The target is the glutamate mutase sigma subunit from Pseudomonadota.

Target sequence: MMAFNKTVLLMTVPSDSHSWNLVFMEFLLNDFGYKVDNMGPNTPMDEVIERLHSHGYAMVVVSTVNGHGYIEGTQLARRIRSETKHAEALYIGGKICTENDARTIAQHSDTLMAAGFDEVFDDSVANSFDAFQRLVSAQLYPTYLEKRVAG

Starting binder sequence: MDEERIAELSKLYEAIMEVAADEDEGDSPPELLARLVRRLDPDERPDARRLRRFLERVAEQVERHGRSG

Predicted complex (target, then binder):
């Protein structure tokens, strides 16, 4: 099956210079059983496109801290969907926007999903990171999770 | 998947994201580590040794891969 690849492409948006979130996310995904290709802070969109042309990934994860995730994430998703053949999951999370208004958060999420993200895990939404954890662990063991009694 | 583990990792994630945001203030990885440890284990609990070792690994990796600029 072509989905034997358990590697995640991990990145942020080009204007985001933060590092602690990316390192933590790499350790977390490793703990779930993924290999991680961590592109580091200030991830250039051209390099993401090039990487997706030359490698296959189980999913692409964008983690951002600086509040530019809505604007730059929308641009990134549109490029990934139009310029690459990556059909697997594409997720974004973190501090996506500086606004905390619920209507704005929902509008940004809708726009990000229309641009190509399969899920949006906005830190301003309750239990968003809990949901991320459940989603990514289920992708490794979709049938097995229904039979587990304890972790 | 264990519900206690999910909750534990979510609390850690929240603390990490706060420290990440504080990178803009010019603090070094060791200074941010100290802040993070104090936030997550303010009273030196005996069972927090594994948490501290994990946080030290995160800080070391930040120093190696992203903080030369």
């Amino acid at each position: 099956m072509m989905a034997f690849n358990k590697t995640v492409l991990l990145m942020t948006v080009p204007s985001d210079s933060h590092s602690w979130n990316l390192v933590f996310m790499e350790f977390l995904l490793n703990d779930f059983g993924y290999k991680v290709d961590n592109m580091g802070p200030n991830t250039p969109m051209d390099e993401v496109i090039e990487r997706l042309h030359s490698h296959g990934y189980a999913m692409v994860v964008v983690s951002t801290v600086n509040g530019h995730g809505y604007i730059e994430g929308t641009q990134l998703a549109r490029r990934i969907r139009s310029e690459t053949k990556h059909a697997e999951a594409l997720y974004i999370g973190g501090k996506i926007c500086t606004e905390n208004d619920a209507r704005t958060i929902a509008q940004h999420s809708d726009t990000l999903m229309a641009a190509g993200f399969d899920e949006v895990f906005d830190d301003s939404v309750a239990n968003s990171f809990d949901a991320f954890q459940r989603l990514v662990s289920a992708q490794l063991y979709p049938t097995y999770l229904e039979k587990r009694v304890a972790g | 998947m264990d519900e206690e583990r999910i909750a534990e990792l979510s609390k850690l994630y929240e603390a990490i994201m706060e420290v990440a945001a504080d990178e803009d203030e010019g603090d070094s990885p060791p200074e941010l580590l100290a802040r993070l440890v104090r936030r997550l284990d303010p009273d030196e609990r005996p069972d927090a040794r594994r948490l501290r070792r994990f946080l030290e690994r995160v800080a070391e990796q930040v120093e190696r891969h992203g903080r030369s600029g």

All structures and all judgments of binding here came from computed predictions, not from measurements.

## Step 1: Binder positions 1 and 6

With M1->P and I6->F, the binder came out ahead in the prediction and became the working design. In its first helix, I6 had rested against target D130, Q133 and R134. F6 kept the last two, including a backbone hydrogen bond to Q133, and exchanged D130 for target F32. Pairing two aromatic rings plausibly helped, though neither mutation was tested alone. The terminal M1 had only grazed the target, and P1 made no lasting contact.

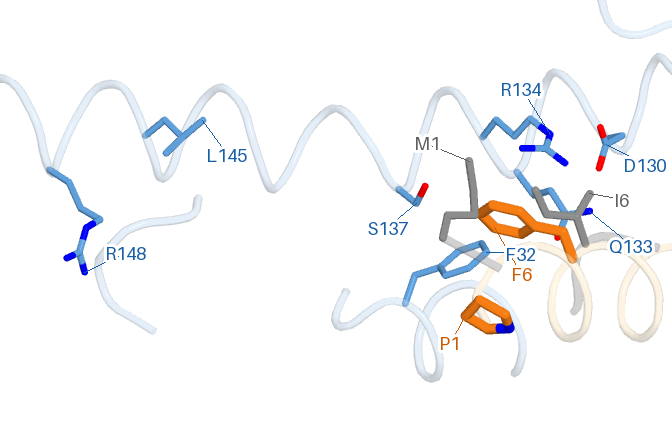
I6->F and M1->P near target F32, Q133, R134 and S137, with old side chains gray, new ones orange and target residues blue. In every panel, a dashed line is a polar contact in that particular model; some don't hold up in repeat predictions, and the text doesn't count them.

## Step 2: Binder positions 8, 54 and 62

E8->I, F54->L and V62->H together scored far below the working design. In the third helix, F54 had touched target F24 and F27, but leucine reached only F27. V62 had touched target S19, W20 and V23, but histidine kept only V23. Position 8 made no steady contact either way, so thinner hydrophobic coverage by the third helix was the likelier cause.

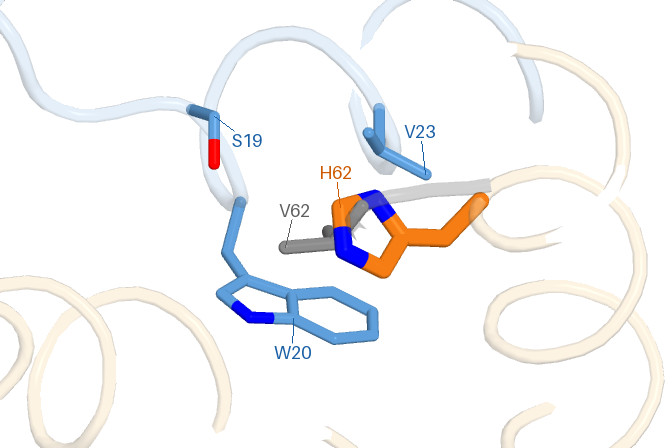
V62->H beside target S19, W20 and V23.

## Step 3: Binder positions 54 and 62

The pair F54->L and V62->Y was also far inferior by the score. L54 again missed target F24, and tyrosine, like histidine, retained only target V23. A ring may fit poorly where the compact valine sat, but both variants also carried L54, so the blame could not be divided.

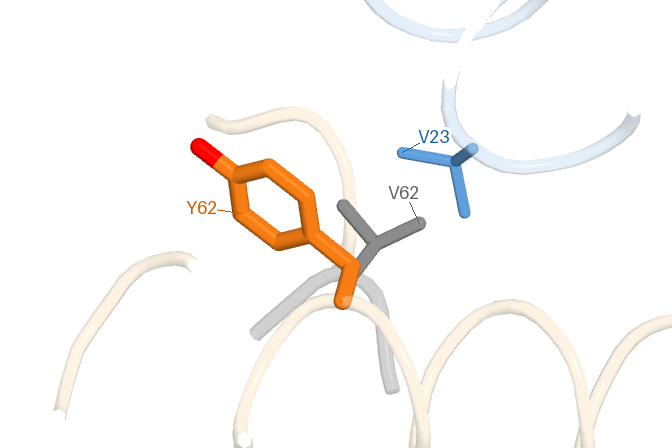
V62->Y near target V23, with the old binder laid onto the new pose.

## Step 4: Binder positions 17 and 33

M17->R with L33->M fell well behind in the prediction. Methionine in the first helix had brushed target V65, G94 and their neighbors. Arginine instead met target W20 and formed a salt bridge with target D123, while position 33 lost its faint touch on W20. The pose shifted and binder A20 left target V65, suggesting that the new charge pair did not compensate for disturbed packing.

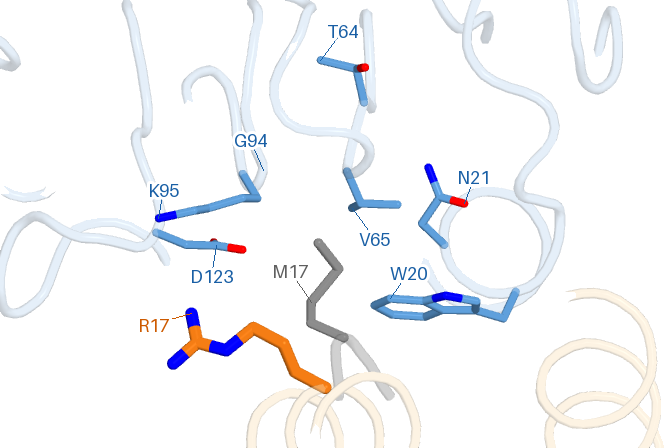
M17->R among target W20, V65, G94, K95 and D123.

## Step 5: Binder positions 23, 33 and 59

Combining E23->M, L33->F and A59->G gave a score far below the working design's. The binder's loop residue E23 had lain against target H18, S19 and W20, hydrogen bonding to the backbone of the last two, and A59 had also touched W20. None of the three replacements held a steady contact, and the pose moved. Glycine may additionally have loosened the third helix.

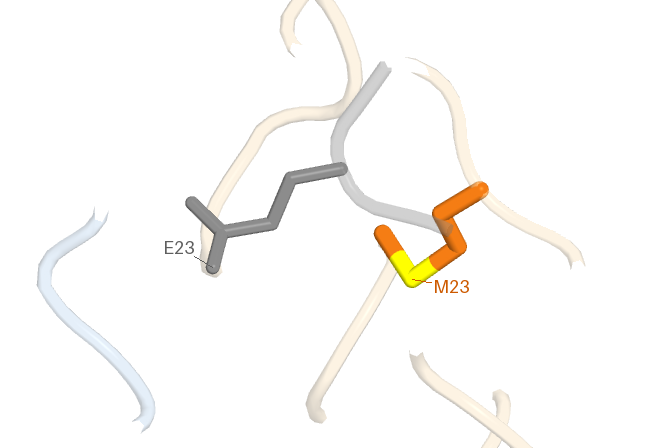
E23->M, with the old binder laid onto the new pose and no target residue close enough to draw.

## Step 6: Binder positions 9 and 36

L9->M and L36->A left the binder far behind in the prediction. In the first helix, L9 had contacted target L28 and F32, whereas methionine lay against F24, F27 and L28. In the second helix, L36 had leaned on target W20, which alanine was apparently too short to reach. The binder also settled into a different pose.

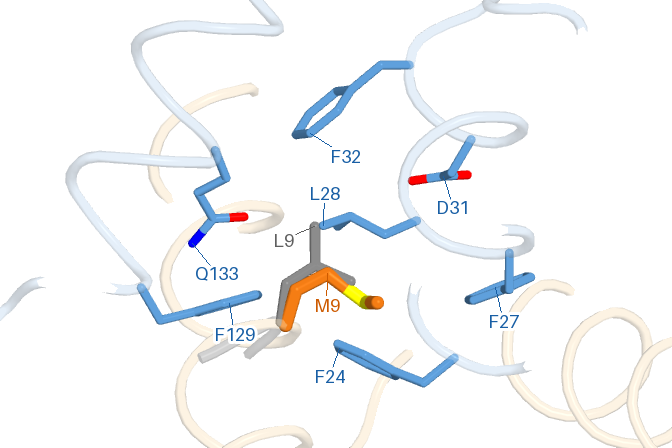
L9->M among target F24, F27, L28 and F32.

## Step 7: Binder positions 9 and 36 again

Pairing L9->M with L36->M proved much inferior by the score as well. M36 preserved the contact with target W20, so losing that contact could not explain both results. M9 touched target F27 and L28 but again gave up F32, making it the shared suspect, although it was never tested alone.

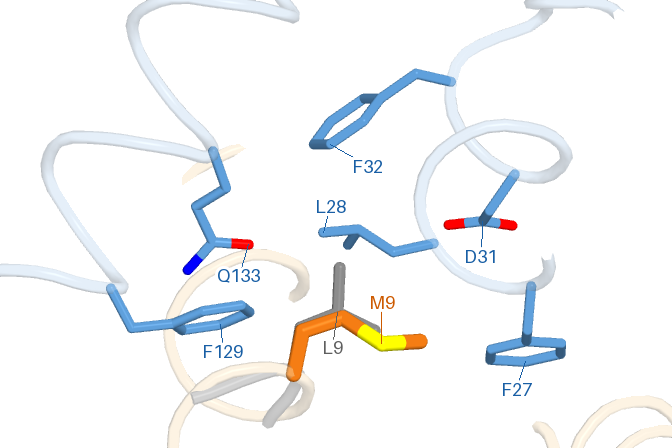
L9->M beside target F27, L28 and F32.

## Step 8: Binder positions 6, 20 and 32

The variant with F6->Y, A20->E and L32->A scored far below the working design. Y6 gained a hydrogen bond to target S137 but lost target F32. E20 left target V65 and hydrogen bonded to the backbone of target S19, W20 and N21, while binder E23 lost its hold on H18 and S19. Shortening L32 removed a contact with target W20. The new polar bonds seemingly did not repay the lost hydrophobic contacts.

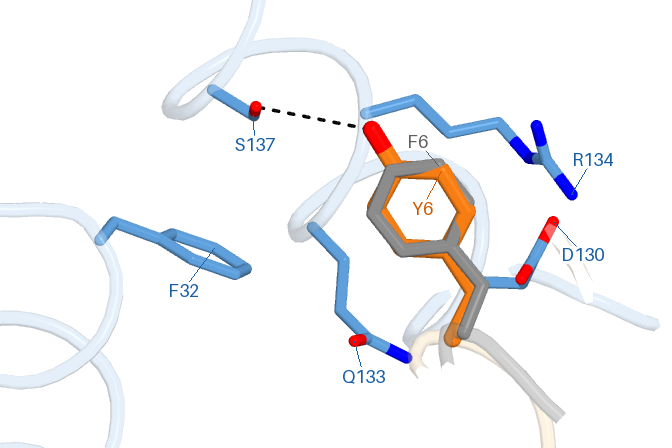
F6->Y near target F32, Q133, R134 and S137.

## Step 9: Binder positions 23, 57 and 61

E23->K, R57->K and Q61->L came out a long way behind in the prediction. Lysine at 23 kept none of glutamate's contacts, as might be expected when a donor replaces an acceptor facing backbone NH groups. In the third helix, K57 still touched target F27, but L61 kept only V23 of glutamine's two target partners, V23 and F27.

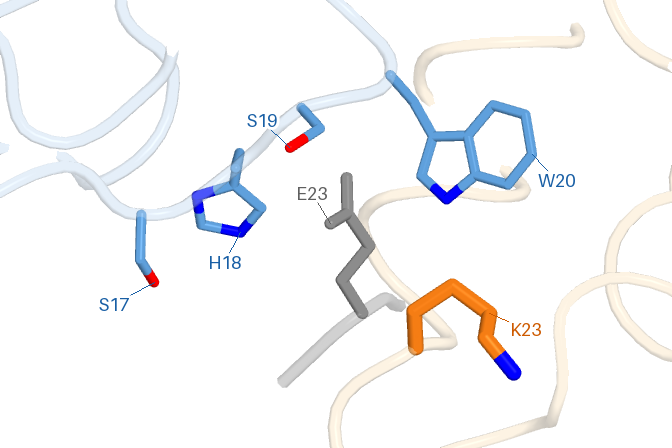
E23->K beside target S17, H18, S19 and W20.

## Step 10: Binder positions 5 and 23

R5->F with E23->I was far inferior by the score. R5 had only skimmed target D31, and isoleucine could not reproduce glutamate's hydrogen bonds to the target backbone. The prediction could not place this variant reliably, so there were no new contacts to explain the result.

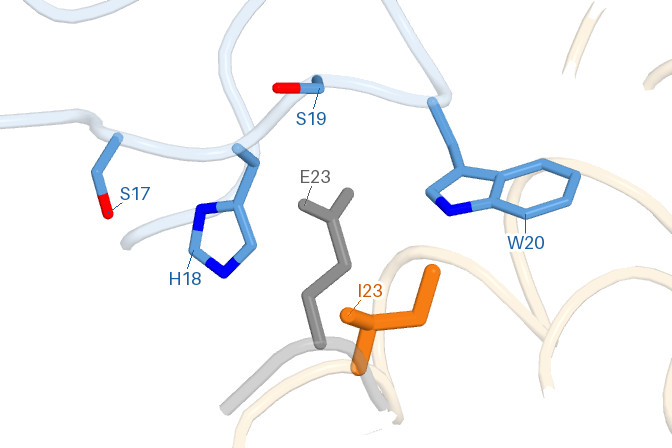
E23->I near target S17, H18, S19 and W20, with the variant laid onto the earlier design's pose.

## Step 11: Binder positions 5 and 58

After R5->Y and V58->F, the binder scored far below the working design. Y5 hydrogen bonded to target D31. V58 had nestled against target W20, V23 and F27, and phenylalanine exchanged W20 for F24. Binder I16 and V19 also lost W20, suggesting that the larger ring disrupted packing around the tryptophan.

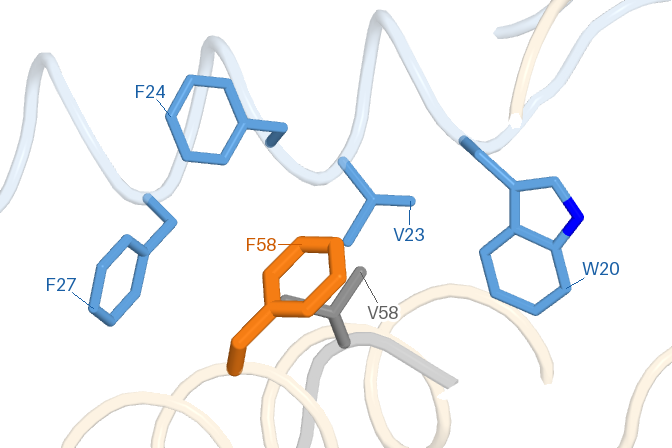
V58->F among target W20, V23, F24 and F27.

## Step 12: Binder positions 54 and 59

F54->P and A59->I put the design far behind in the prediction. I59 touched target W20, as alanine had. P54 kept target F27 but lost F24, like the earlier leucine. Proline also lacks the backbone NH that a helix needs, so it may have distorted the third helix.

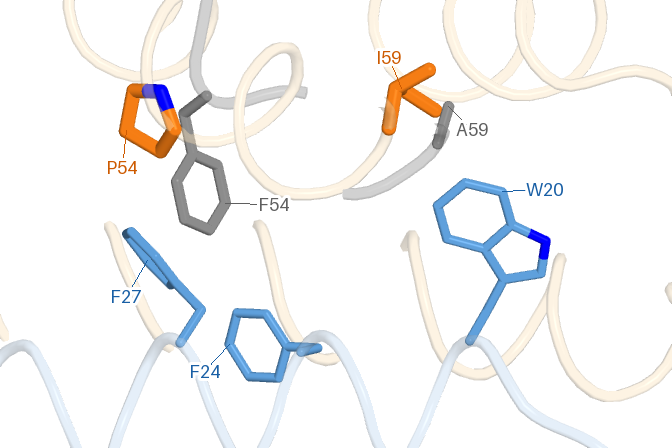
F54->P and A59->I beside target W20, F24 and F27.

## Step 13: Binder positions 5, 32 and 41

The trio R5->T, L32->V and D41->E was much inferior by the score. T5 lost a marginal contact with target D31, V32 still reached target W20, and loop position 41 stayed clear of the target. These small differences explained little. Elsewhere, binder R57 and V58 lost target F27, and binder D47 approached the like-charged target D31, either of which may have hurt.

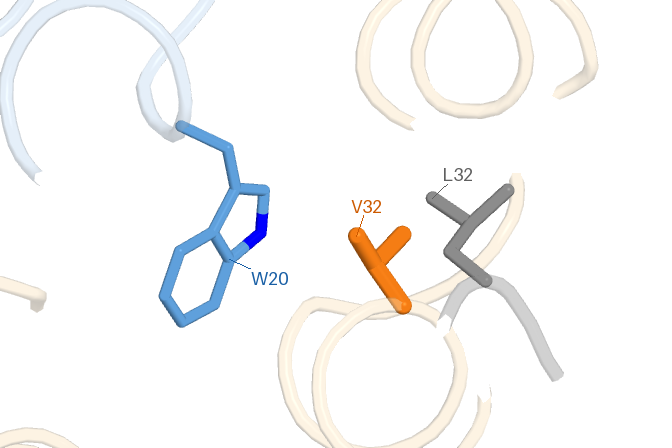
L32->V beside target W20.

## Step 14: Binder positions 9, 23 and 32

L9->Y, E23->M and L32->I scored above the working design, and all three were carried forward. Y9 kept target L28 and F32, added F24 and D31, and hydrogen bonded to D31. Tyrosine plausibly suited this spot by offering a ring to the hydrophobic patch and a hydroxyl to its acidic edge, though no variant isolated it. I32 retained target W20. M23 also touched W20, without glutamate's hydrogen bonds, which were therefore dispensable in this combination.

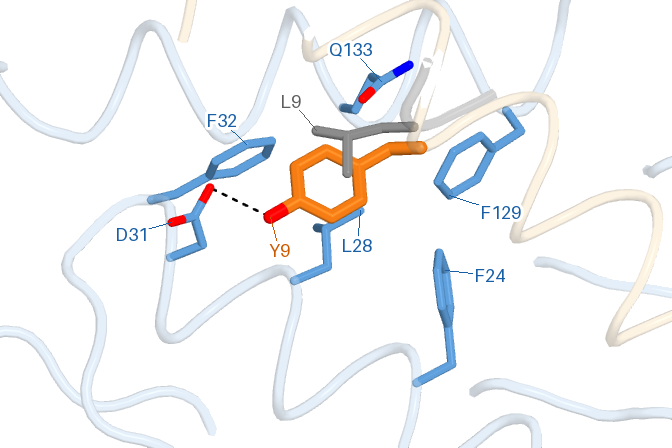
L9->Y among target F24, L28, D31 and F32.

## Step 15: Binder positions 20 and 33

Against the new working design, A20->L with L33->H came out far behind in the prediction. Leucine kept target V65 and spread onto W20 and N21, but lost alanine's backbone hydrogen bond to target H18. H33 made no steady contact. Binder I16 and M23 both lost W20, hinting that a larger residue at 20 crowded out its neighbors.

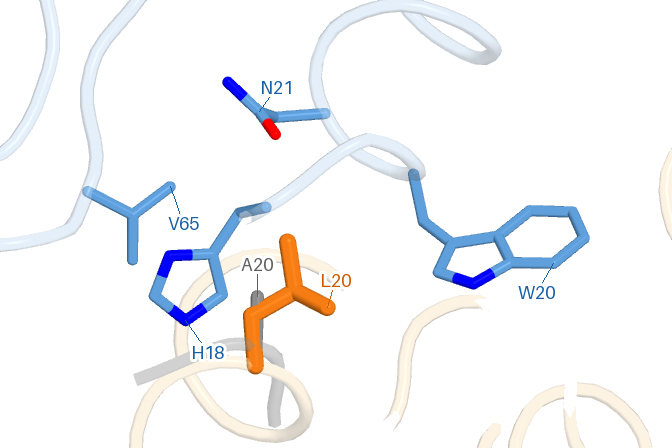
A20->L among target H18, W20, N21 and V65.

## Step 16: Binder positions 17, 55 and 67

M17->Y, L55->M and R67->E were far inferior by the score. Y17 kept target V65 and G94, lost K95, and reached W20 and D123. M55 lost a slight touch on target W20, and E67 lost arginine's contact with target P41. As with arginine at 17, the pose shifted and binder A20 left V65, so this site may not tolerate a bulkier end group.

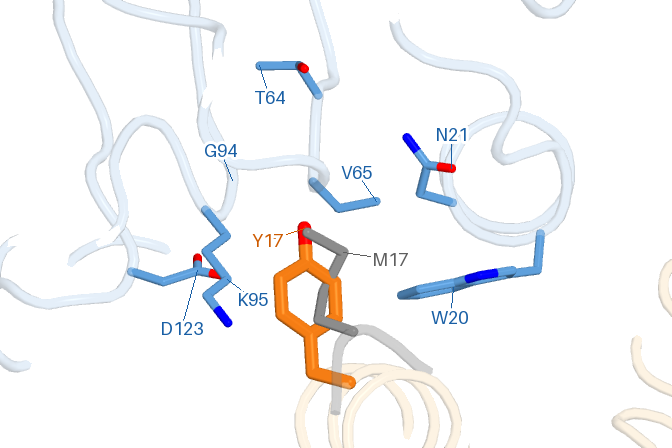
M17->Y among target W20, V65, G94, K95 and D123.

## Step 17: Binder positions 9, 62 and 67

Y9->S, V62->I and R67->N scored far below the working design. Serine only grazed the patch that tyrosine had covered and made no hydrogen bond to target D31. I62 lost target W20 and V23, N67 lost target P41, and the pose shifted. Weakening the contacts of two helices at once probably contributed.

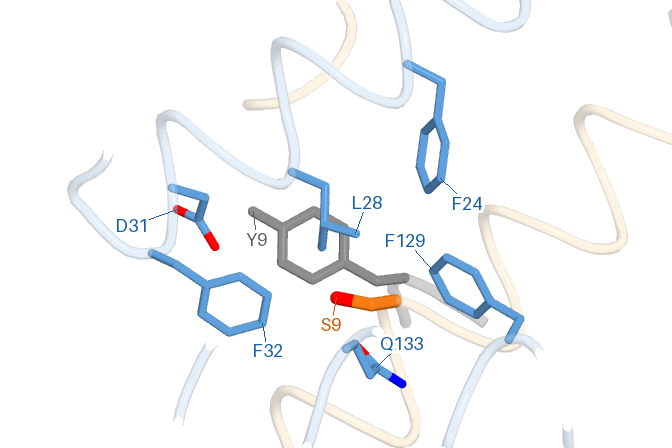
Y9->S near target F24, L28, D31 and F32.

## What the predictions favor

The best design was that of step 14, which carried M1->P, I6->F, L9->Y, E23->M and L32->I. It came out ahead of the starting binder, with a confidently predicted interface.

Final binder sequence: PDEERFAEYSKLYEAIMEVAADMDEGDSPPEILARLVRRLDPDERPDARRLRRFLERVAEQVERHGRSG

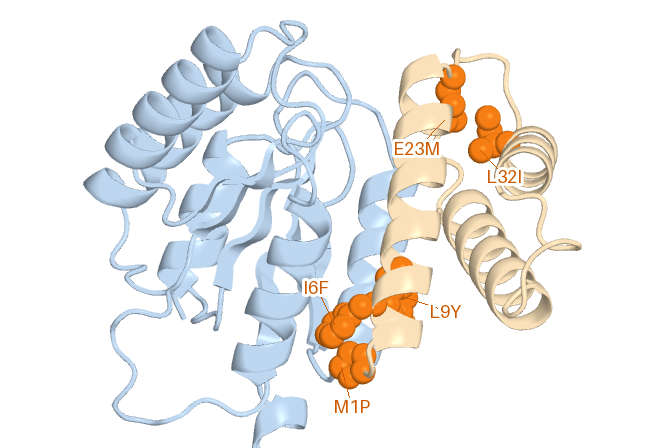
The final complex, with the target pale blue, the binder pale orange and side chains that differ from the start as orange spheres.

The predictions favored broad hydrophobic coverage of target W20, V23, F24, F27, L28 and F32. On the binder's first helix, that meant phenylalanine at 6 against F32, and tyrosine at 9 spanning the patch and bonding to D31. Y13 lay against F24 and hydrogen bonded to D123, while E3, R5 and S10 supplied polar links to target R134, D31 and Q133. Flexible M17 and small A20 fitted beside target V65.

Target W20 was surrounded by the binder's nonpolar I16, M23, I32, L36, V58, A59 and V62. The preferred third helix kept an aromatic ring at 54, bridging target F24 and F27, and compact valines at 58 and 62.

The predictions disfavored designs with bulkier residues at 17, 20, 58 or 62, alanine at 32 or 36, methionine or serine at 9, or proline or glycine in the third helix. New polar bonds did not rescue variants that lost hydrophobic packing. Because every step combined mutations, these preferences remain inferences about predicted binding.